User: Which surface of the target does this nanobody cover? The target is a MerR HTH family regulatory protein from an unclassified Bacillus, possibly just one domain of it.

Target: MNISKKNWKIGELAKQTGLSIRTLHHYDQIGLLSPSMYTESGHRIYNEIDIAKLQQIMSLKQLDFSLEKIKEVIENQDFDPIELDVSLRELAFPF

Starting nanobody: QVQLQESGGGLVQPGGSLRLSCAASGSVSNIEYTGWYRQDPGKGRELVALIDIRGGTDYAGSVKGRFTISRDNAKNTVYLEMSSLKPEDTAVYYCNAGVDTGGDYYRDFWGQGTQVTVSS

Modelled complex:
């Protein structure tokens, strides 16, 4: 949303989100947030698509979803972000 | 230190095709990725597609399956093949290239933009 149109290295992404580099490595290791692109030397390139996914992950974590559930939700790209938020509220409320 | 020149924009009917080109000059050996953004009047720029130096690609969901990004290393040129064009694809398209300067983020260079108009 307010994220620059720059492509980011992992350290800058950590600074902008308040997450640790270790957390971002873990997200990559479990396939929750893996960059599609890499530098010639193998450094991760995080683009705006990846940053949007990360924002969704952080929002779902605020709802106390497990990382496994979050991964399942994010991998299903049929949901509108607004529609997804409504669906998650319905899941959290007595069902 | 990197200059980008877009070409290939124009007016096209819905369902039509265009190929955008982005020719890079200057310090081109330092480019780590090249790609395309688009912008409607009064809105921010939206990432459309990127290709890295190793051939990795990424696409906005709205263009997957319709747009293809590719690179011709001999010409230092990146292409965006756009097919099945929709009125929603109408925008100014900007070429972008990123260079690793050793810091925490890639330094971006931008072209001047080329207009794509899909008639309603």
């Amino acid at each position: 949303m307010n994220i620059s149109k720059k492509n980011w290295k992992i350290g800058e992404l950590a600074k902008q989100t308040g997450l640790s580099i270790r957390t971002l490595h873990h997200y990559d290791q479990i396939g929750l947030l893996s960059p599609s692109m890499y530098t010639e030397s193998g450094h991760r390139i995080y683009n705006e698509i990846d940053i949007a996914k990360l924002q969704q992950i952080m929002s779902l974590k605020q709802l106390d979803f497990s990382l496994e559930k979050i991964k399942e939700v994010i991998e299903n790209q049929d949901f509108d972000p607004i529609e997804l938020d409504v669906s998650l509220r319905e899941l959290a409320f007595p069902f | 230190q990197v200059q980008l020149q877009e070409s290939g924009g124009g007016l096209v009917q819905p369902g039509g095709s265009l190929r955008l080109s982005c020719a890079a000059s200057g310090s081109v050996s330092n480019i780590e990725y090249t790609g395309w953004y688009r912008q409607d009047p009064g809105k921010g720029r939206e990432l459309v597609a990127l290709i890295d130096i190793r051939g990795g690609t990424d696409y906005a969901g709205s263009v997957k399956g319709r747009f293809t990004i590719s690179r011709d290393n001999a010409k230092n040129t990146v292409y965006l093949e756009m097919s099945s064009l929709k009125p929603e694809d109408t925008a100014v398209y900007y070429c972008n290239a990123g260079v690793d300067t050793g810091g925490d983020y890639y330094r971006d260079f931008w072209g001047q933009g080329t207009q794509v108009t899909v008639s309603s």

Reply: It covers mostly loops: the target's Lys5 to Lys9 and Ser36 to Asn47, plus neighbouring helical residues such as Glu12 and Ile49. Numbering runs sequentially along each chain, without an antibody scheme. All structures and binding effects here are computed, and none is measured.

User: What is the verdict on a first round of Y33W, D52G and D100S?

Reply: Detrimental, as predicted. The binder's Tyr33 hydrogen-bonds to target Asn7, its Asp52 bonds to the backbone of target Tyr38, and its Asp100 forms a salt bridge with target Lys9. All three side chains change, and the variant has no reliable pose, so blame cannot be divided. The starting design remains the parent.

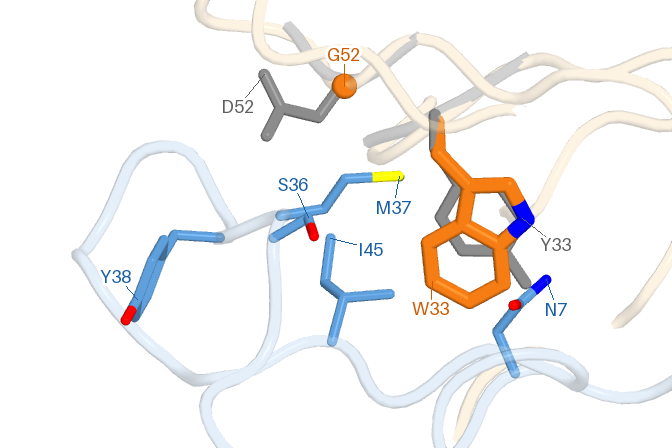
Y33W and D52G on the parent's pose near target Asn7, Met37 and Tyr38, with old side chains gray, new ones orange and target residues blue. Throughout, dashed lines are the polar contacts of just the one model drawn; the text goes by what most predictions agree on, which may be fewer bonds.

User: What happens to affinity with D52N alone?

Reply: Predicted affinity falls. Asp52, in the binder's CDR2, rests against target Met37 while bonding to the Tyr38 backbone. Asparagine is similar in size, yet its placement on the target is uncertain, suggesting that the carboxylate itself matters.

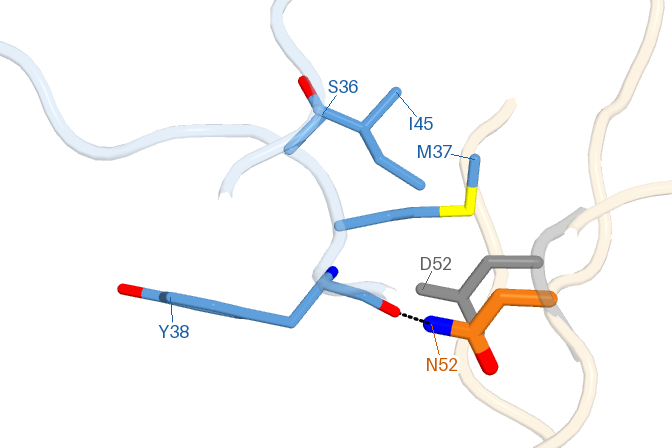
D52N near target Met37 and Tyr38.

User: Would you estimate that Y106M strengthens, weakens or preserves binding?

Reply: Weakens, by this estimate. Tyr106, in CDR3, nestles among the target's Asn7, Trp8, Lys9, Thr39 and Ile45. Methionine yields no dependable complex, perhaps because a flexible chain cannot fill that site as a flat ring does.

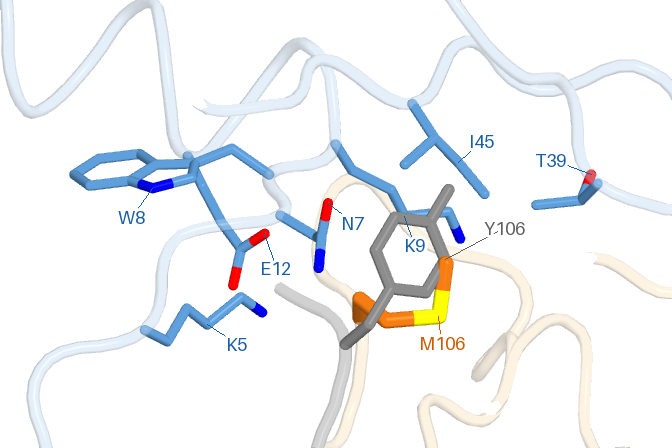
Y106M among target Asn7, Trp8, Lys9, Thr39 and Ile45.

User: Does Y105N weaken the interaction?

Reply: Yes, it is predicted to. The binder's Tyr105 lies against target Lys6, Trp8 and Glu12. Small, polar asparagine probably offers too little packing surface, though no trustworthy pose shows this.

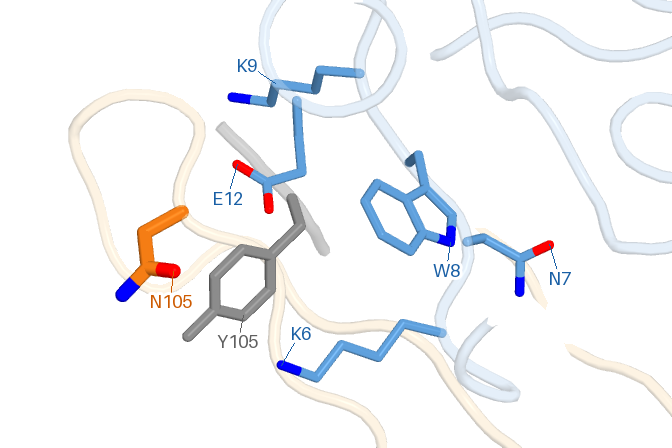
Y105N on the parent's pose, near target Lys6, Trp8 and Glu12.

User: Is complex formation favoured or disfavoured by Y106F?

Reply: Strongly favoured, in the prediction. Phenylalanine keeps the ring's packing partners but loses tyrosine's hydrogen bonds to the backbones of target Arg44 and Asn7. Nearby contacts rearrange: the binder's Asp52 now touches target Tyr38 and its Asp104 touches target Gly11, while its Arg45 lets go of target Lys5. The hydroxyl may cost more to bury than its bond repays. This design becomes the parent.

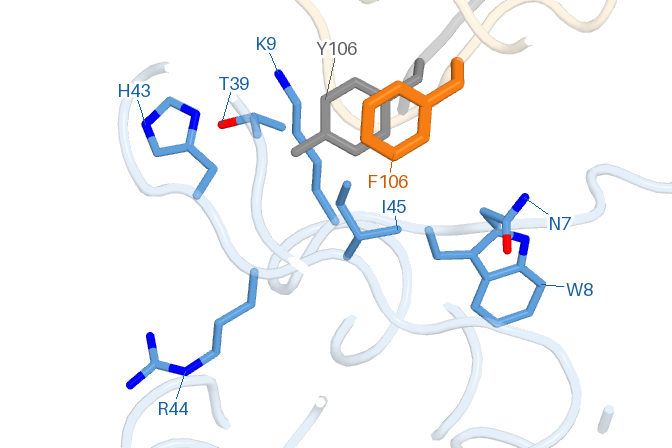
Y106F near target Asn7, Trp8, Lys9, Arg44 and Ile45.

User: What's the binding outcome of E32H, D58H and F106N?

Reply: A large predicted reduction. In the parent, Glu32 of CDR1 bonds to the backbone of target Glu40, and Asp58 of CDR2 bonds to target Asn47. Changing both while removing the Phe106 ring leaves no credible pose. Losing the ring is a plausible cause, but it is not isolated.

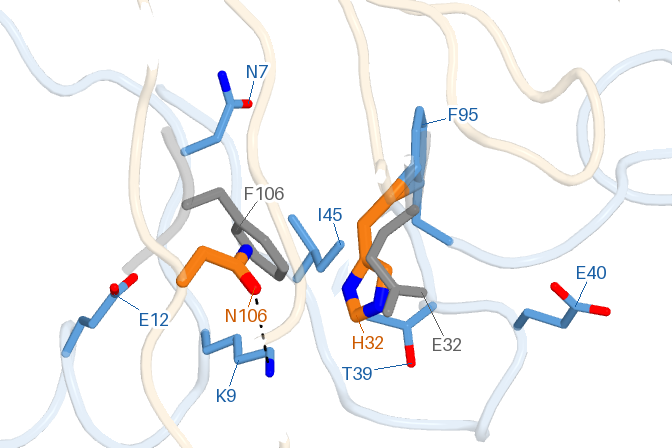
F106N and E32H near target Asn7, Lys9, Thr39 and Glu40.

User: Your verdict on E32G, D52Y and Y59L?

Reply: Highly detrimental, by prediction. Glycine removes the Glu32 side chain that meets target Thr39 and Glu40, and tyrosine puts bulk where compact Asp52 meets target Met37 and Tyr38. The binder's Tyr59 only grazes target Ile49, so the other replacements are likelier culprits, though the new contacts are unresolved.

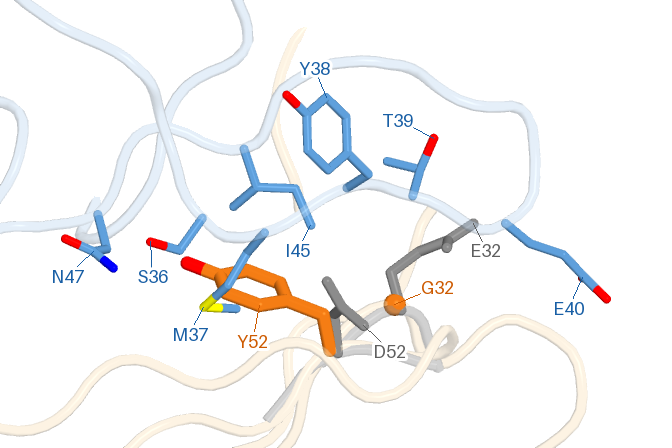
D52Y and E32G on the parent's pose, along target Met37 to Glu40.

User: What happens to affinity when G103S, Y105L and R107E enter CDR3?

Reply: Predicted affinity rises. Ser103 keeps glycine's backbone hydrogen bond to target Lys9. Leu105 leans on target Glu12, whereas the parent's Tyr105 leans on target Lys5. Neither arginine nor glutamate at binder position 107 touches the target consistently. Leucine may fit better, or serine may steady the loop, but the contacts single out neither. All three carry forward into the new parent.

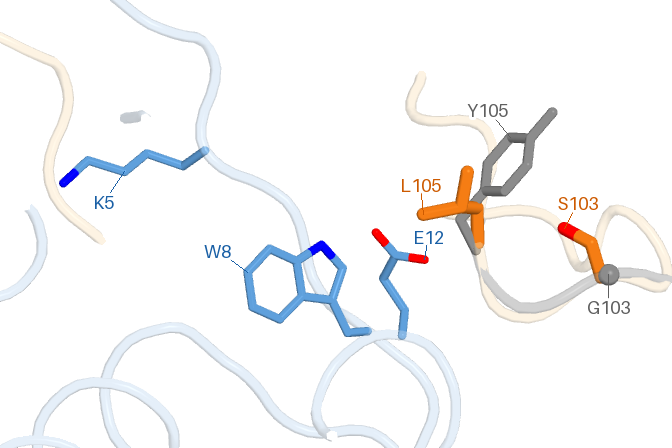
Y105L and G103S near target Lys5, Trp8 and Glu12.

User: What is your best estimate for D52Y, I53T and D104N in the next round?

Reply: They weaken binding greatly, by this estimate. Tyr52 reaches target Ile45 and Asn47 but gives up aspartate's bond to the Tyr38 backbone. Thr53 touches target Glu40, as isoleucine does. Asn104 loses the backbone pairing with target Lys9 and the contact with Glu12. The whole binder shifts, and its Tyr33 no longer bonds to target Asn7, so the new contacts seem to come at the expense of established ones.

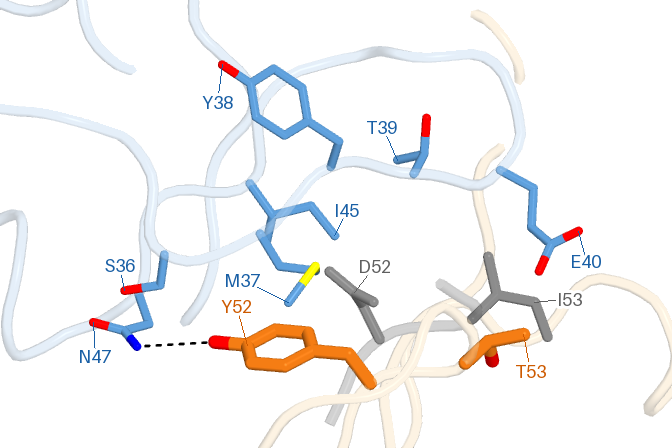
D52Y and I53T near target Met37, Tyr38, Glu40 and Asn47.

User: Do D52E, D104H and F106H weaken the interaction?

Reply: Yes, sharply, according to the prediction, and no clear pose emerges. Glutamate keeps Asp52's charge but may overreach the target's Tyr38 backbone. Histidine adds bulk where Asp104 meets target Gly11 and Glu12, and polarity where Phe106 meets target Trp8 and Ile45. Any of these could contribute.

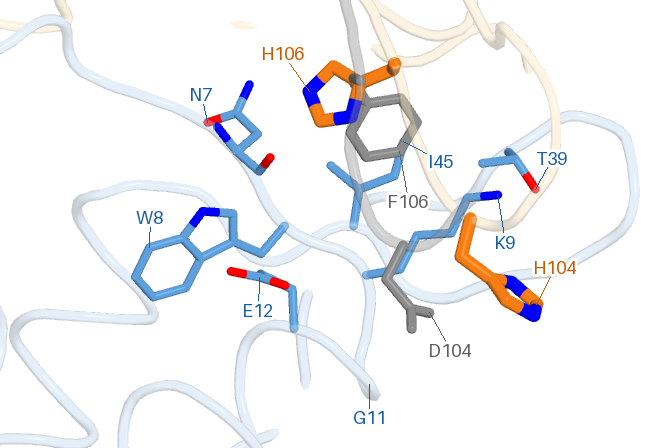
F106H and D104H on the parent's pose, near target Trp8, Lys9, Gly11 and Glu12.

User: Is complex formation favoured or disfavoured by D100S, D104E and F106Y?

Reply: Heavily disfavoured, as computed. Serine cannot keep Asp100's salt bridge to target Lys9, glutamate lengthens an acid beside target Glu12, and tyrosine returns the hydroxyl to binder position 106. The variant finds no convincing placement, and the three effects cannot be separated.

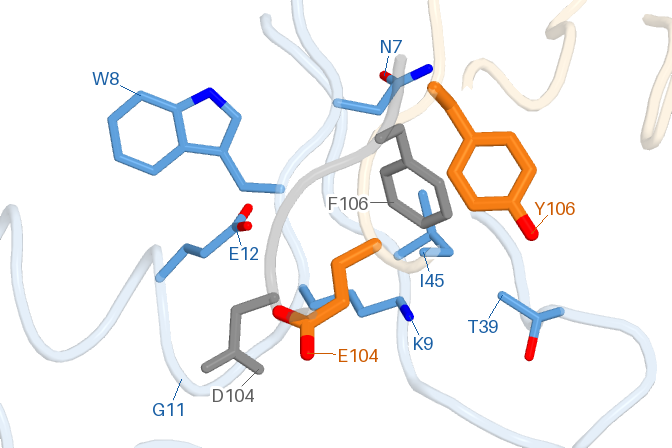
F106Y and D104E near target Lys9, Gly11, Glu12 and Ile45.

User: What's the binding outcome of Y33I, D52I and Y59W?

Reply: A steep predicted reduction. The binder's Tyr33 and Asp52 both lie against target Met37, and they bond to target Asn7 and Tyr38 respectively. Isoleucine side chains could pack but make neither bond, while Trp59 enlarges a residue at the rim. With the pose undetermined, the lost bonds are only a likely explanation.

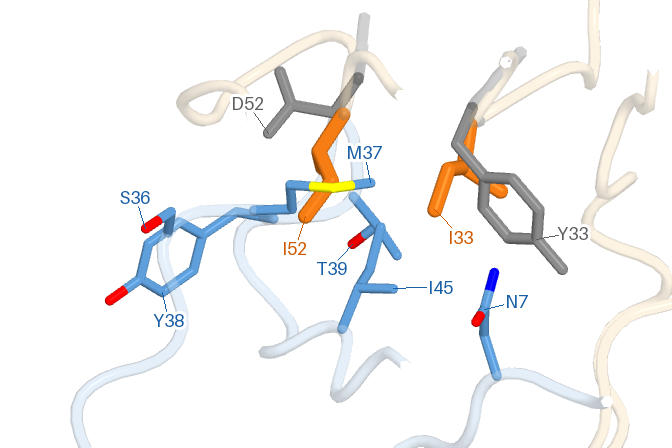
D52I and Y33I on the parent's pose, near target Asn7, Met37 and Tyr38.

User: Verdict on D58R?

Reply: Detrimental, in the model. The binder's Asp58 bonds to target Asn47 but sits near the like charge of target Asp50. Arginine turns that repulsion into a salt bridge and lies against target Asn47 and Ile49, and the backbone of binder Thr57 gains a bond to target Ser36. These gains do not explain the result. The lost hydrogen bond to Asn47 may be worth more than an exposed charge pair.

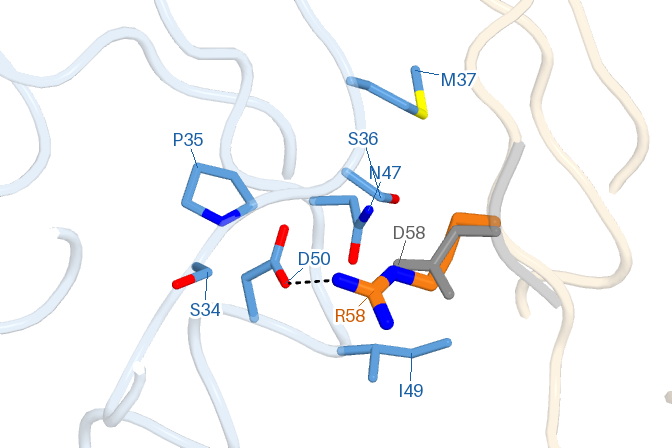
D58R near target Asn47, Ile49 and Asp50.

User: What happens to affinity with F106Y alone?

Reply: Predicted affinity falls a long way. The parent's Phe106 sits among target Asn7, Trp8, Lys9, Thr39 and Ile45, whereas the tyrosine variant cannot be placed with confidence. This agrees with the fifth round: the site appears to prefer the ring without its hydroxyl.

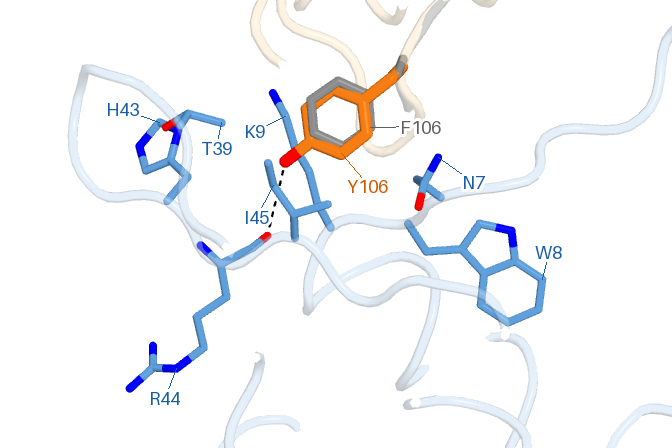
F106Y near target Trp8, Lys9, Arg44 and Ile45.

User: Would you expect I53T, D58V and F106Y together to strengthen, weaken or preserve binding?

Reply: They weaken it considerably, by this estimate. Thr53 adds hydrogen bonds to target Glu40, Val58 touches target Asn47 without bonding to it, and Tyr106 keeps the ring's packing partners. The binder's Asp104 also loses its backbone pairing with target Lys9. F106Y alone is predicted to be very costly, so the other replacements cannot be judged, except that they fail to rescue it.

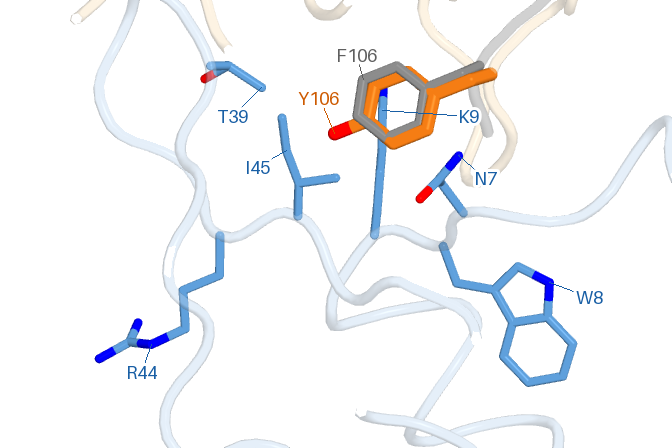
F106Y among target Asn7, Trp8, Lys9, Thr39 and Ile45.

User: Do R54E, G56Y and D58Y weaken the interaction?

Reply: Yes, markedly, as modelled. The binder's Arg54 donates hydrogen bonds to the backbone of target Thr39 and Glu40, which glutamate cannot do. The tyrosines add bulk where Gly56 skims target Ser36 and Met37 and where Asp58 bonds to target Asn47. Lost bonds and crowding are both plausible, but no firm pose distinguishes them.

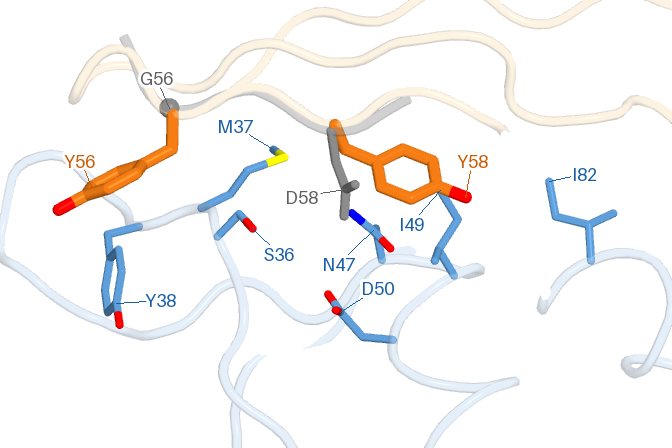
D58Y and G56Y on the parent's pose, near target Ser36, Met37 and Asn47.

User: Is complex formation favoured or disfavoured by F106W?

Reply: Strongly disfavoured, by prediction. Tryptophan is aromatic too, but gives no well-defined complex. Its double ring is probably too large for the space Phe106 occupies between the target's two loops.

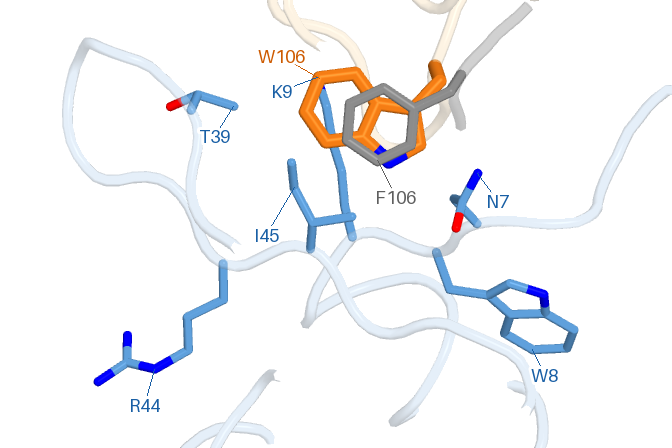
F106W among target Asn7, Trp8, Lys9, Thr39 and Ile45.

User: Which design comes out best, and what does this target want from a binder?

Reply: The best is the parent from round eight, carrying G103S, Y105L, Y106F and R107E. Its predicted binding is far better than the start's, and its interface is modelled with confidence.

Final nanobody: QVQLQESGGGLVQPGGSLRLSCAASGSVSNIEYTGWYRQDPGKGRELVALIDIRGGTDYAGSVKGRFTISRDNAKNTVYLEMSSLKPEDTAVYYCNAGVDTGSDLFEDFWGQGTQVTVSS

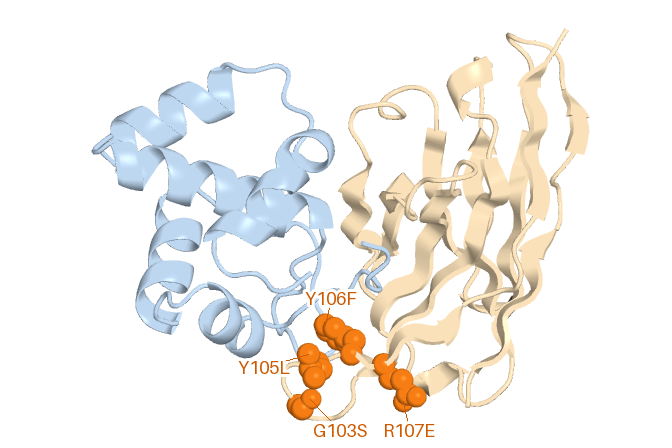
The final complex, with the target pale blue, the binder pale orange and side chains that differ from the start as orange spheres.

The predictions most clearly favour phenylalanine at binder position 106, between target Trp8, Thr39 and Ile45, over tyrosine, tryptophan or methionine. They favour aspartate at 52, against target Met37 and the Tyr38 backbone, where even asparagine does worse. At 58, aspartate bonded to target Asn47 beats arginine paired with target Asp50. Position 105 seems to need a sizeable packing side chain, such as leucine.

Other binder contacts look worth keeping, though none is tested alone: Asp100, Ser103 and Asp104 hold target Lys9, Tyr33 bonds to target Asn7, Glu32 and Arg54 grip the backbone around target Glu40, and Leu47 and Leu50 cover target Asn47. The predictions argue against extra bulk or polarity at 106, replacing Asp52, and assuming that an added hydrogen bond or salt bridge is a gain.